# Nanobody designs against bile-acid 7-alpha dehydratase

The target was bile-acid 7-alpha dehydratase from Actinomycetes.

Target sequence: MSAPDPVAAPTAAKDLEAIRAVFARRLYVMDTKQWDAYGPCHTEDVVSESWAAGGGAPEVRGREALTAAIRATLDGRVTVTSVHHGHTPLLELTGPDPVTGDPAATGIWAMEDRLWWSVDGREHWLHGWGHYHERYRRVDGRWLIAYRRLERIRVDTGHTDA

Starting nanobody (VHH), numbered sequentially along the chain: QVQLQESGGGLVQAGGSLRLSCAVSGSISSISAEGWYRQAPGKQREFVASIFDDGSTDYRDSVKGRFTISRDNAKNTVYLQMNSLKPEDTAVYYCNAIEVDDYRPFPFESYWGQGTQVTVSS

Here is the predicted structure of the unmutated complex.
Amino acid sequence: MSAPDPVAAPTAAKDLEAIRAVFARRLYVMDTKQWDAYGPCHTEDVVSESWAAGGGAPEVRGREALTAAIRATLDGRVTVTSVHHGHTPLLELTGPDPVTGDPAATGIWAMEDRLWWSVDGREHWLHGWGHYHERYRRVDGRWLIAYRRLERIRVDTGHTDA
Amino acid sequence: QVQLQESGGGLVQAGGSLRLSCAVSGSISSISAEGWYRQAPGKQREFVASIFDDGSTDYRDSVKGRFTISRDNAKNTVYLQMNSLKPEDTAVYYCNAIEVDDYRPFPFESYWGQGTQVTVSS
């Protein structure tokens, strides 16, 4: 076998850096409630699933529908202060998507989140741990999130008594 | 529980207008956003417009400037004013509401109406 093309190696590293960037951007704009920037982190046809401890978490399809659902949850009737962190990713370039032909990748990210919100003068909180399972596609030169599922390992909740 | 009932669909000539209504009842104080979606035969349901608790709105690019979503809180009704209709707007239009529990705002709950047919003839 001949030696790998040196140009191909730098291209793969740039792809992985762009994937890390879009992952980080989604968390940043979500936590800072930049909703006009949240949708564009995703492909138009994005699918989001959530792991539900009791079953039945809703699947959301489409970047606008996903933005509406997340916004309604974190910044609607109740304003939720959120901090999401992701780290130690297992990233893999997987070759062209079989349906669209776009360059594709997968990622598994360890994640931790902290959420706070107030109801009737009482502060409620959530602290969760798990993994984001994501797929990415490169569309028009940009790597975007095409699929996301949060698999929870543990979720702690509570509230303060006034 | 939230119940949604659409009305106002029908047949209209290209360039015409329709106003869809969605009557919302049940746990209305828990609703955090409402929206309109549409589905043409053989296609996936697609986003049309949304309105949030603070009154801000969002639209699919292809309807921006032609469609307007609004809410009348006194009547608990969400409207979609559709102007300059095109044959490609032909679809069943569904009202959607996202309910968020104040004590557990996640996961959200999503409710759908039965749909109303809009047909735009050329």

Target–binder complexes were modeled, and all binding outcomes are predictions drawn from those models, not measurements.

## Design 1: S29→T/S32→I

The CDR1 edits S29→T/S32→I were strongly disfavored by the calculation. In the parent, the S29 backbone hydrogen-bonded to target R77, while S32 nestled against target A72 and R77 and hydrogen-bonded to their backbones. The variant could not be placed reliably. Isoleucine is bulkier than serine and lacks its hydroxyl, a plausible cost, although the edits were not separated.

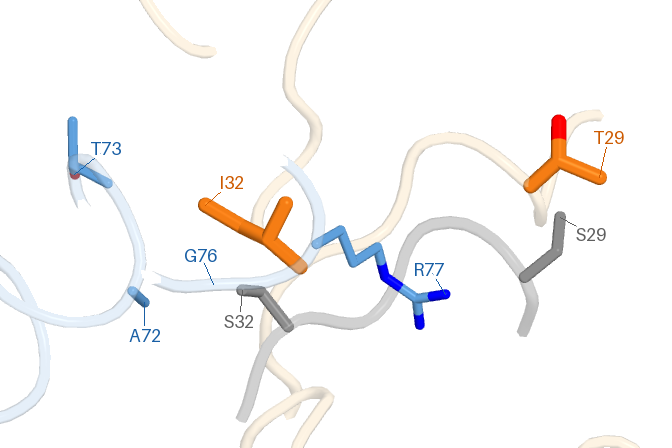
S29→T/S32→I near target A72, T73, G76 and R77, with old side chains in gray, new ones in orange and target residues in blue. Here and below, any dashes link polar atoms that lie close in one sampled model; the text counts only contacts that most of the models share.

## Design 2: D53→S

D53→S, in CDR2, gave a much poorer predicted binder. The aspartate had rested against target R77, and with serine the model found no dependable pose. Removing a negative charge beside arginine may have mattered in this parent, but the contacts did not establish a cause.

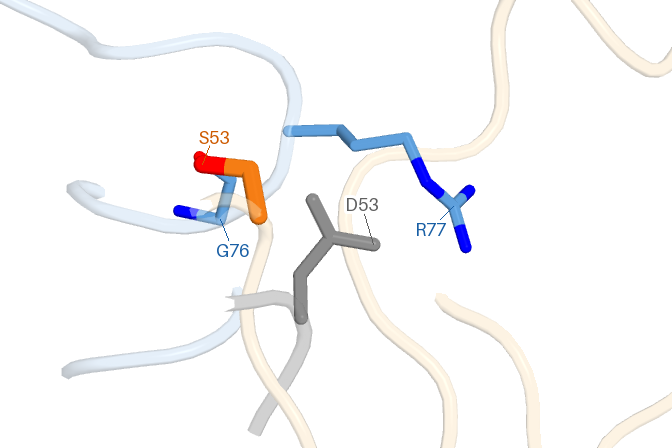
D53→S beside target G76 and R77.

## Design 3: I31→Q

The calculation disfavored I31→Q in CDR1. Both side chains only grazed target R77, but the neighboring binder residues S29 and S32 lost their hydrogen bonds to that arginine, and S32 no longer lay against it. The isoleucine may therefore have helped shape the loop.

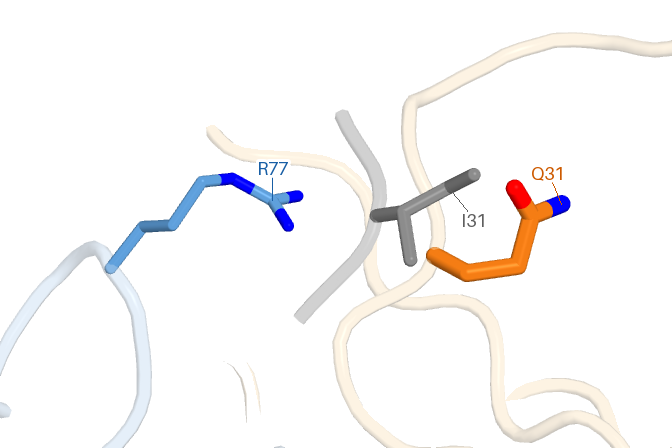
I31→Q near target R77.

## Design 4: I31→F/I98→F

Combining I31→F in CDR1 with I98→F in CDR3 produced a far poorer predicted binder. I31 had been marginal to the interface, whereas I98 sat on the target helix at A69 and A72. No trustworthy pose emerged. An aromatic ring may have crowded the helix or disturbed CDR1, and either edit could have been responsible.

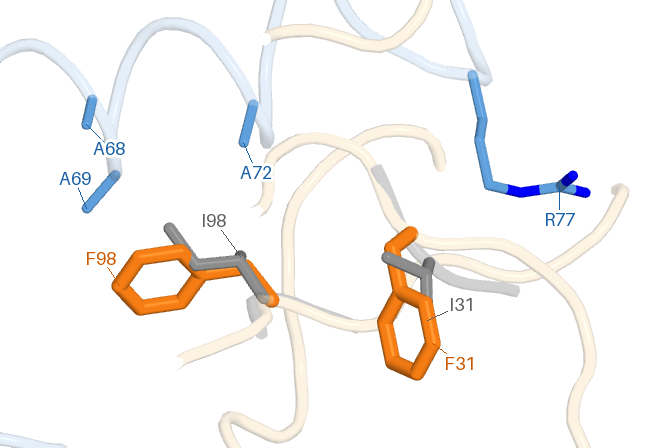
I31→F/I98→F laid onto the parent's pose, with target A68, A69, A72 and R77.

## Design 5: I98→L

I98→L alone was heavily disfavored by the calculation. Leucine still touched target A69 and A72, but binder S32 lost its hydrogen bond to the target R77 backbone. That small difference did not fully explain so large a drop. Isoleucine's β-branched shape, beyond its hydrophobicity, may have held the loops in register.

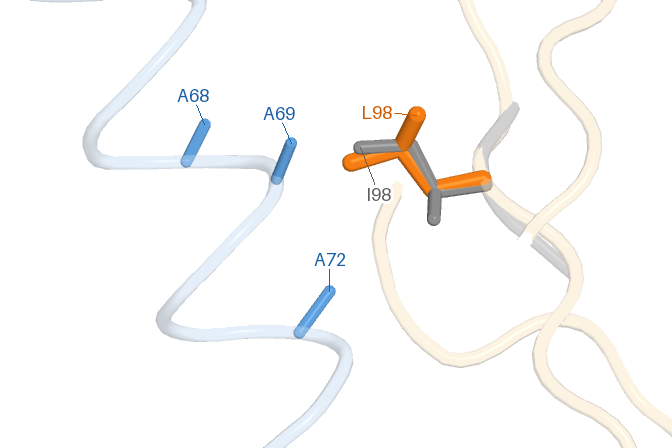
I98→L against target A68, A69 and A72.

## Design 6: V100→A

With V100→A in CDR3, the nanobody became a much poorer predicted binder. Valine had only brushed target A72, T73 and R77, yet the alanine variant had no reliable placement. Such light contacts did not account for the result; valine may have supported the conformation of CDR3.

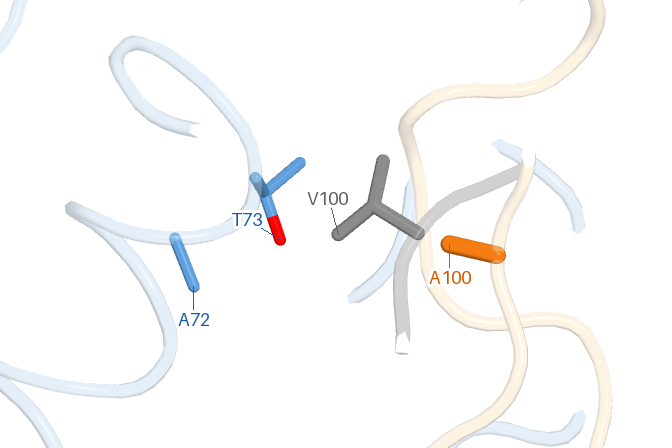
V100→A near target A72 and T73.

## Design 7: S30→T

S30→T in CDR1 left predicted binding essentially unchanged. A glancing contact with target R77 became a hydrogen bond from the binder backbone. The extra methyl group appeared to be tolerated but brought no clear advantage, and the starting sequence remained the parent.

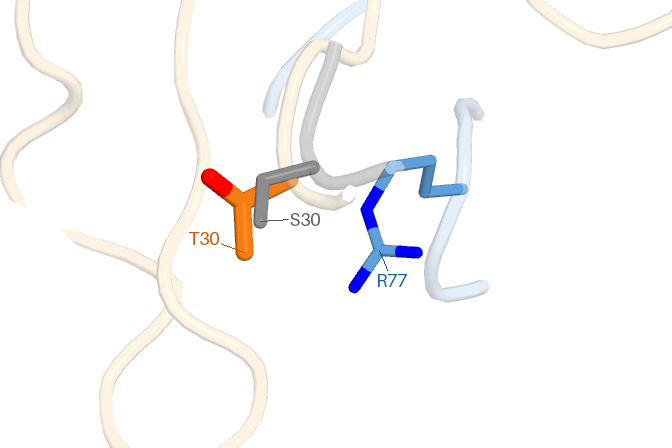
S30→T beside target R77.

## Design 8: D54→K/E109→R

The calculation favored D54→K/E109→R, a pair of charge reversals in CDR2 and CDR3. D54 had skimmed target R71, whereas the longer lysine hydrogen-bonded to target T79. E109 had made no persistent contact, and arginine only just reached target G55. Binder F52 also gained contact with target A72, and binder D53 formed a salt bridge with target R77.

The new contacts clustered in CDR2, suggesting a role for lysine, but neither edit was tested alone. This design became the parent.

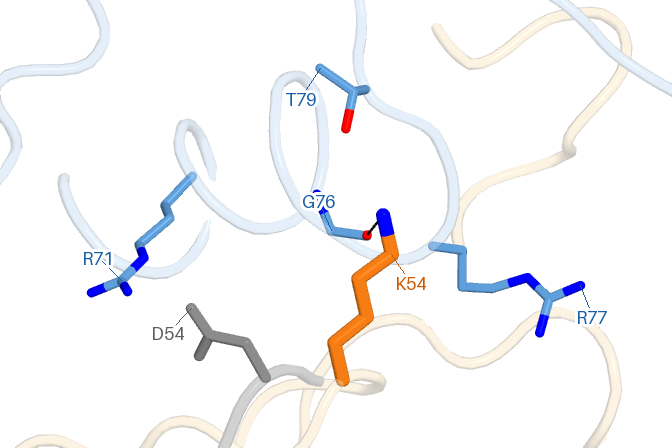
D54→K with target R71, G76, R77 and T79.

## Design 9: P107→D

P107→D in CDR3 yielded a better predicted binder. Proline had leaned on target W51, and aspartate lay against target A52 instead. Binder F106 shifted from target T73 and L74 toward A53 and L126, binder P105 gained contact with target V80, and binder I98 left target A68.

Aspartate formed no salt bridge, so the gain may have come from releasing proline's backbone constraint and letting the neighboring rings settle. The edit was carried forward.

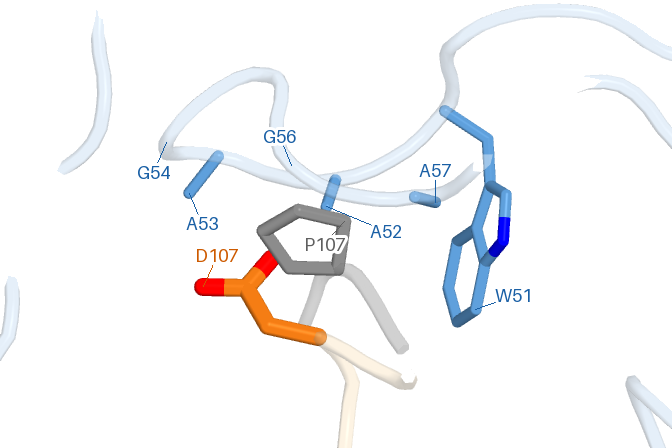
P107→D along the target loop containing W51, A52, A53, G54 and A57.

## Design 10: S32→L/F106→M

S32→L/F106→M, in CDR1 and CDR3, was disfavored by the calculation. Leucine touched target G76 and R77 but could not reproduce serine's hydrogen bonds to the target A72 and R77 backbones. Methionine retained target L115, W117 and L126 while losing A53.

Binder I98 and V100 gained helix contacts, but CDR2 loosened, with binder F52, D53 and K54 leaving target A72, R77 and T79, respectively. As in design 1, a larger hydrophobe at position 32 accompanied a decline without being isolated as its cause.

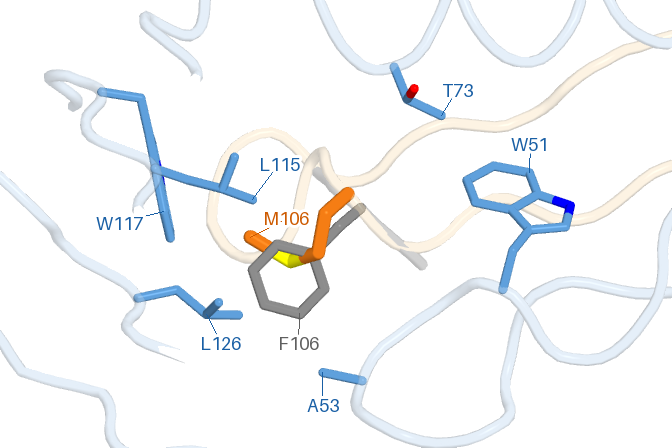
F106→M among target W51, A53, T73, L115, W117 and L126.

## Design 11: F108→V/S110→F

A better predicted binder resulted from the CDR3 edits F108→V/S110→F. Valine kept the contacts of F108 with target W51, A57 and T73 but gave up P58 and A69. S110 had scarcely reached target P58, whereas the new phenylalanine covered W51, P58 and V60. Binder I98 lost contact with target A69.

The smaller residue at 108 may have made room for a ring at 110 to bury more of this hydrophobic loop. Both edits passed into the new parent.

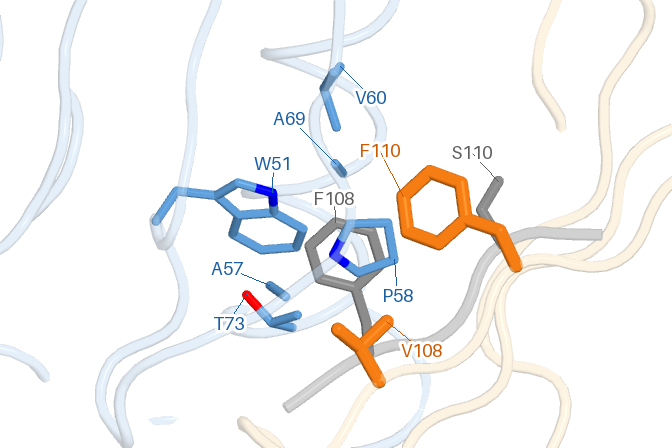
F108→V/S110→F against target W51, A57, P58, V60, A69 and T73.

## Design 12: D53→G/Y103→A

The calculation was about neutral toward D53→G/Y103→A. In CDR3, alanine lost tyrosine's contacts with target V119 and H124 and its hydrogen bond to target D120. In CDR2, glycine exchanged contact with target R77 for a main-chain hydrogen bond to target G76. Binder K54 now bonded to G76 through its own backbone and formed a salt bridge with target D75.

Gains in CDR2 may have offset losses in CDR3. Aspartate 53 was evidently dispensable in this combination, and the parent was retained.

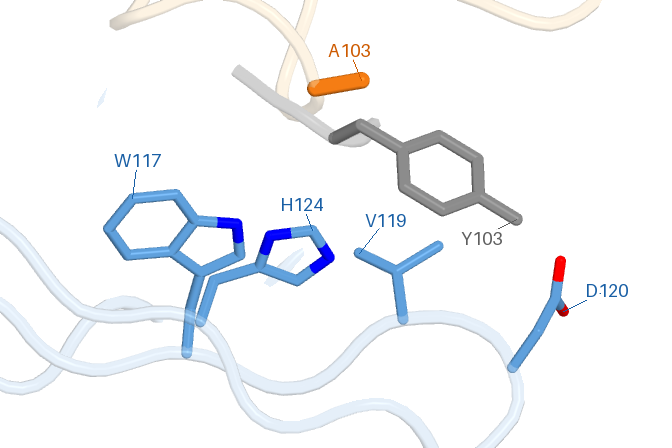
Y103→A near target W117, V119, D120 and H124.

## Design 13: D53→S/F106→L

D53→S/F106→L made a poorer predicted binder. Serine hydrogen-bonded to the target R77 backbone, and this time a pose was obtained, unlike in design 2. Leucine kept target A53 and L126 and gained A52 and L115, but lost G54 and W117. Binder K54 also lost its bond to target G76, and binder P105 left target V78. Losing the aromatic contact with W117 was a possible cost, though serine may have contributed too.

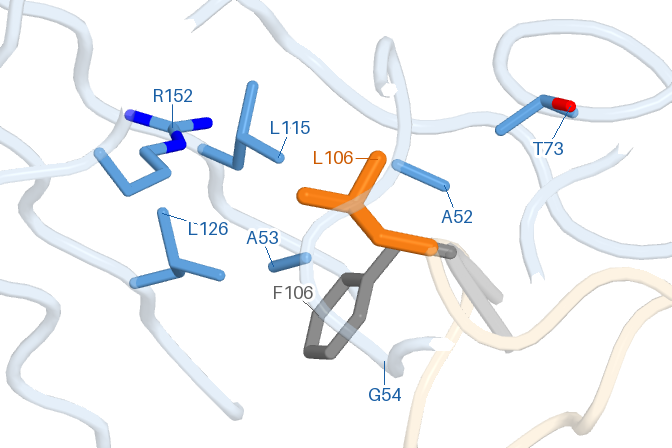
F106→L among target A52, A53, G54, T73, L115, L126 and R152.

## Design 14: S50→T/D102→S

S50→T/D102→S was neither favored nor disfavored to any clear extent by the calculation. In CDR2, threonine's added methyl group firmed up a faint contact with target A68. In CDR3, serine gave up the salt bridge to target R77 and the contact with target V78, while the binder backbone still hydrogen-bonded to target W117. The salt bridge was therefore either of modest value or compensated by threonine. Neither edit was kept.

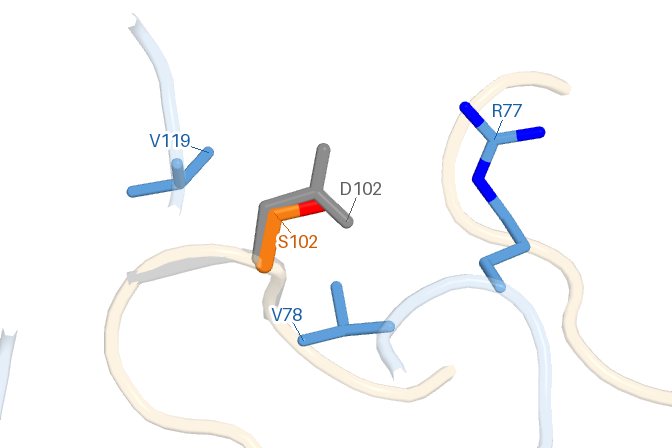
D102→S near target R77, V78 and V119.

## Design 15: F106→L/V108→R

The calculation disfavored the CDR3 pair F106→L/V108→R. Leucine touched target L115 and L126 but no longer A53, G54 or W117. Arginine lay against target A69 and hydrogen-bonded to T73, abandoning valine's contacts with W51 and A57. Binder D107 gained a hydrogen bond to the target A53 backbone, but binder F110 lost target W51. The new polar contacts apparently did not make up for the disrupted hydrophobic cluster.

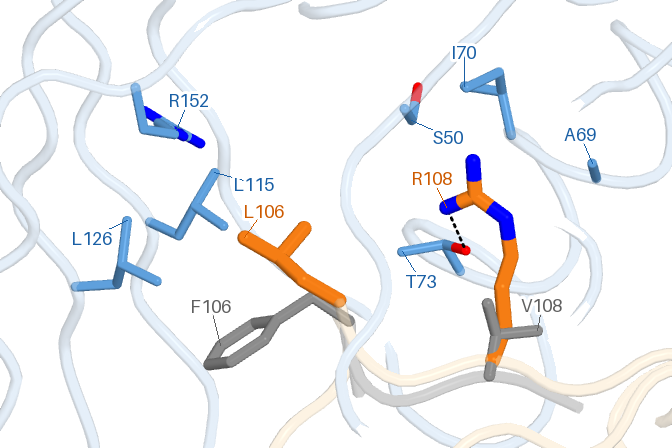
F106→L/V108→R with target S50, A69, I70, T73, L115, L126 and R152.

## Design 16: D102→E/F110→N

D102→E/F110→N, both in CDR3, gave a poorer predicted binder. Glutamate preserved the salt bridge to target R77 and the backbone hydrogen bond to target W117, while trading target V78 for V119. Asparagine lost all of phenylalanine's contacts with target W51, P58 and V60. Uncovering that hydrophobic patch seemed the likelier cause, although the edits were not separated.

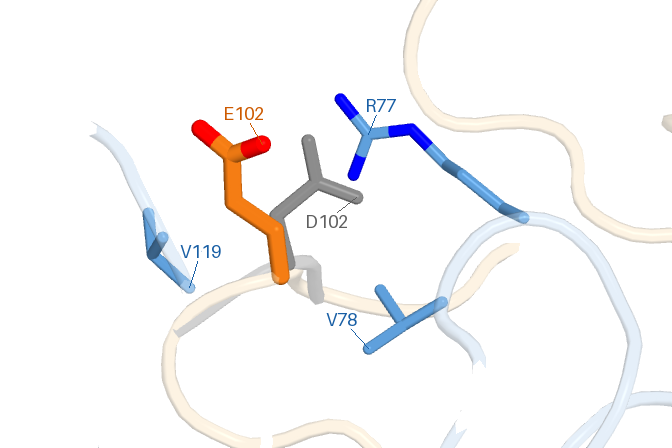
D102→E beside target R77, V78 and V119.

## Final design and target preferences

Design 11 was the best overall and a far better predicted binder than the start, with a confidently modeled interface. It carried D54→K/P107→D/F108→V/E109→R/S110→F.

Final sequence: QVQLQESGGGLVQAGGSLRLSCAVSGSISSISAEGWYRQAPGKQREFVASIFDKGSTDYRDSVKGRFTISRDNAKNTVYLQMNSLKPEDTAVYYCNAIEVDDYRPFDVRFYWGQGTQVTVSS

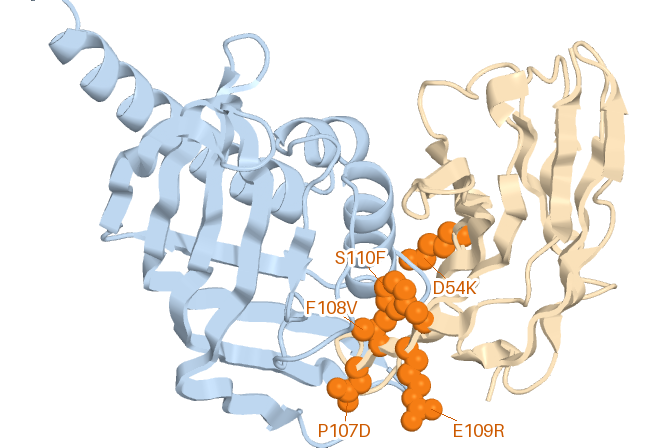
The final complex, with the target in pale blue, the binder in pale orange and side chains that differ from the start as orange spheres.

The predictions favored hydrophobic CDR3 side chains over the target's W51–V60 loop and the strand residues W117 and L126. The preferred arrangement was phenylalanine at binder 106, compact valine at 108 and phenylalanine at 110, with aspartate in place of proline at 107. Designs with methionine or leucine at 106, arginine at 108 or asparagine at 110 were disfavored, always alongside a second edit.

The target helix from E64 to T73 was covered by binder Y37, F47, F52, I98 and V100. Here the calculation favored keeping the β-branched I98 and V100, since even leucine and alanine, respectively, were very costly.

Around target G76–T79, the predictions favored polar partners: a small hydroxyl side chain at binder 32, supported by I31, and lysine at 54, which arrived together with R109. They argued against bulky hydrophobes at 32, glutamine at 31 and serine at 53. Binder D102 and Y103 made conspicuous contacts, yet each could be replaced at little predicted cost within a paired edit. Overall, the models favored preserving loop shape and hydrophobic coverage over simply adding hydrogen bonds.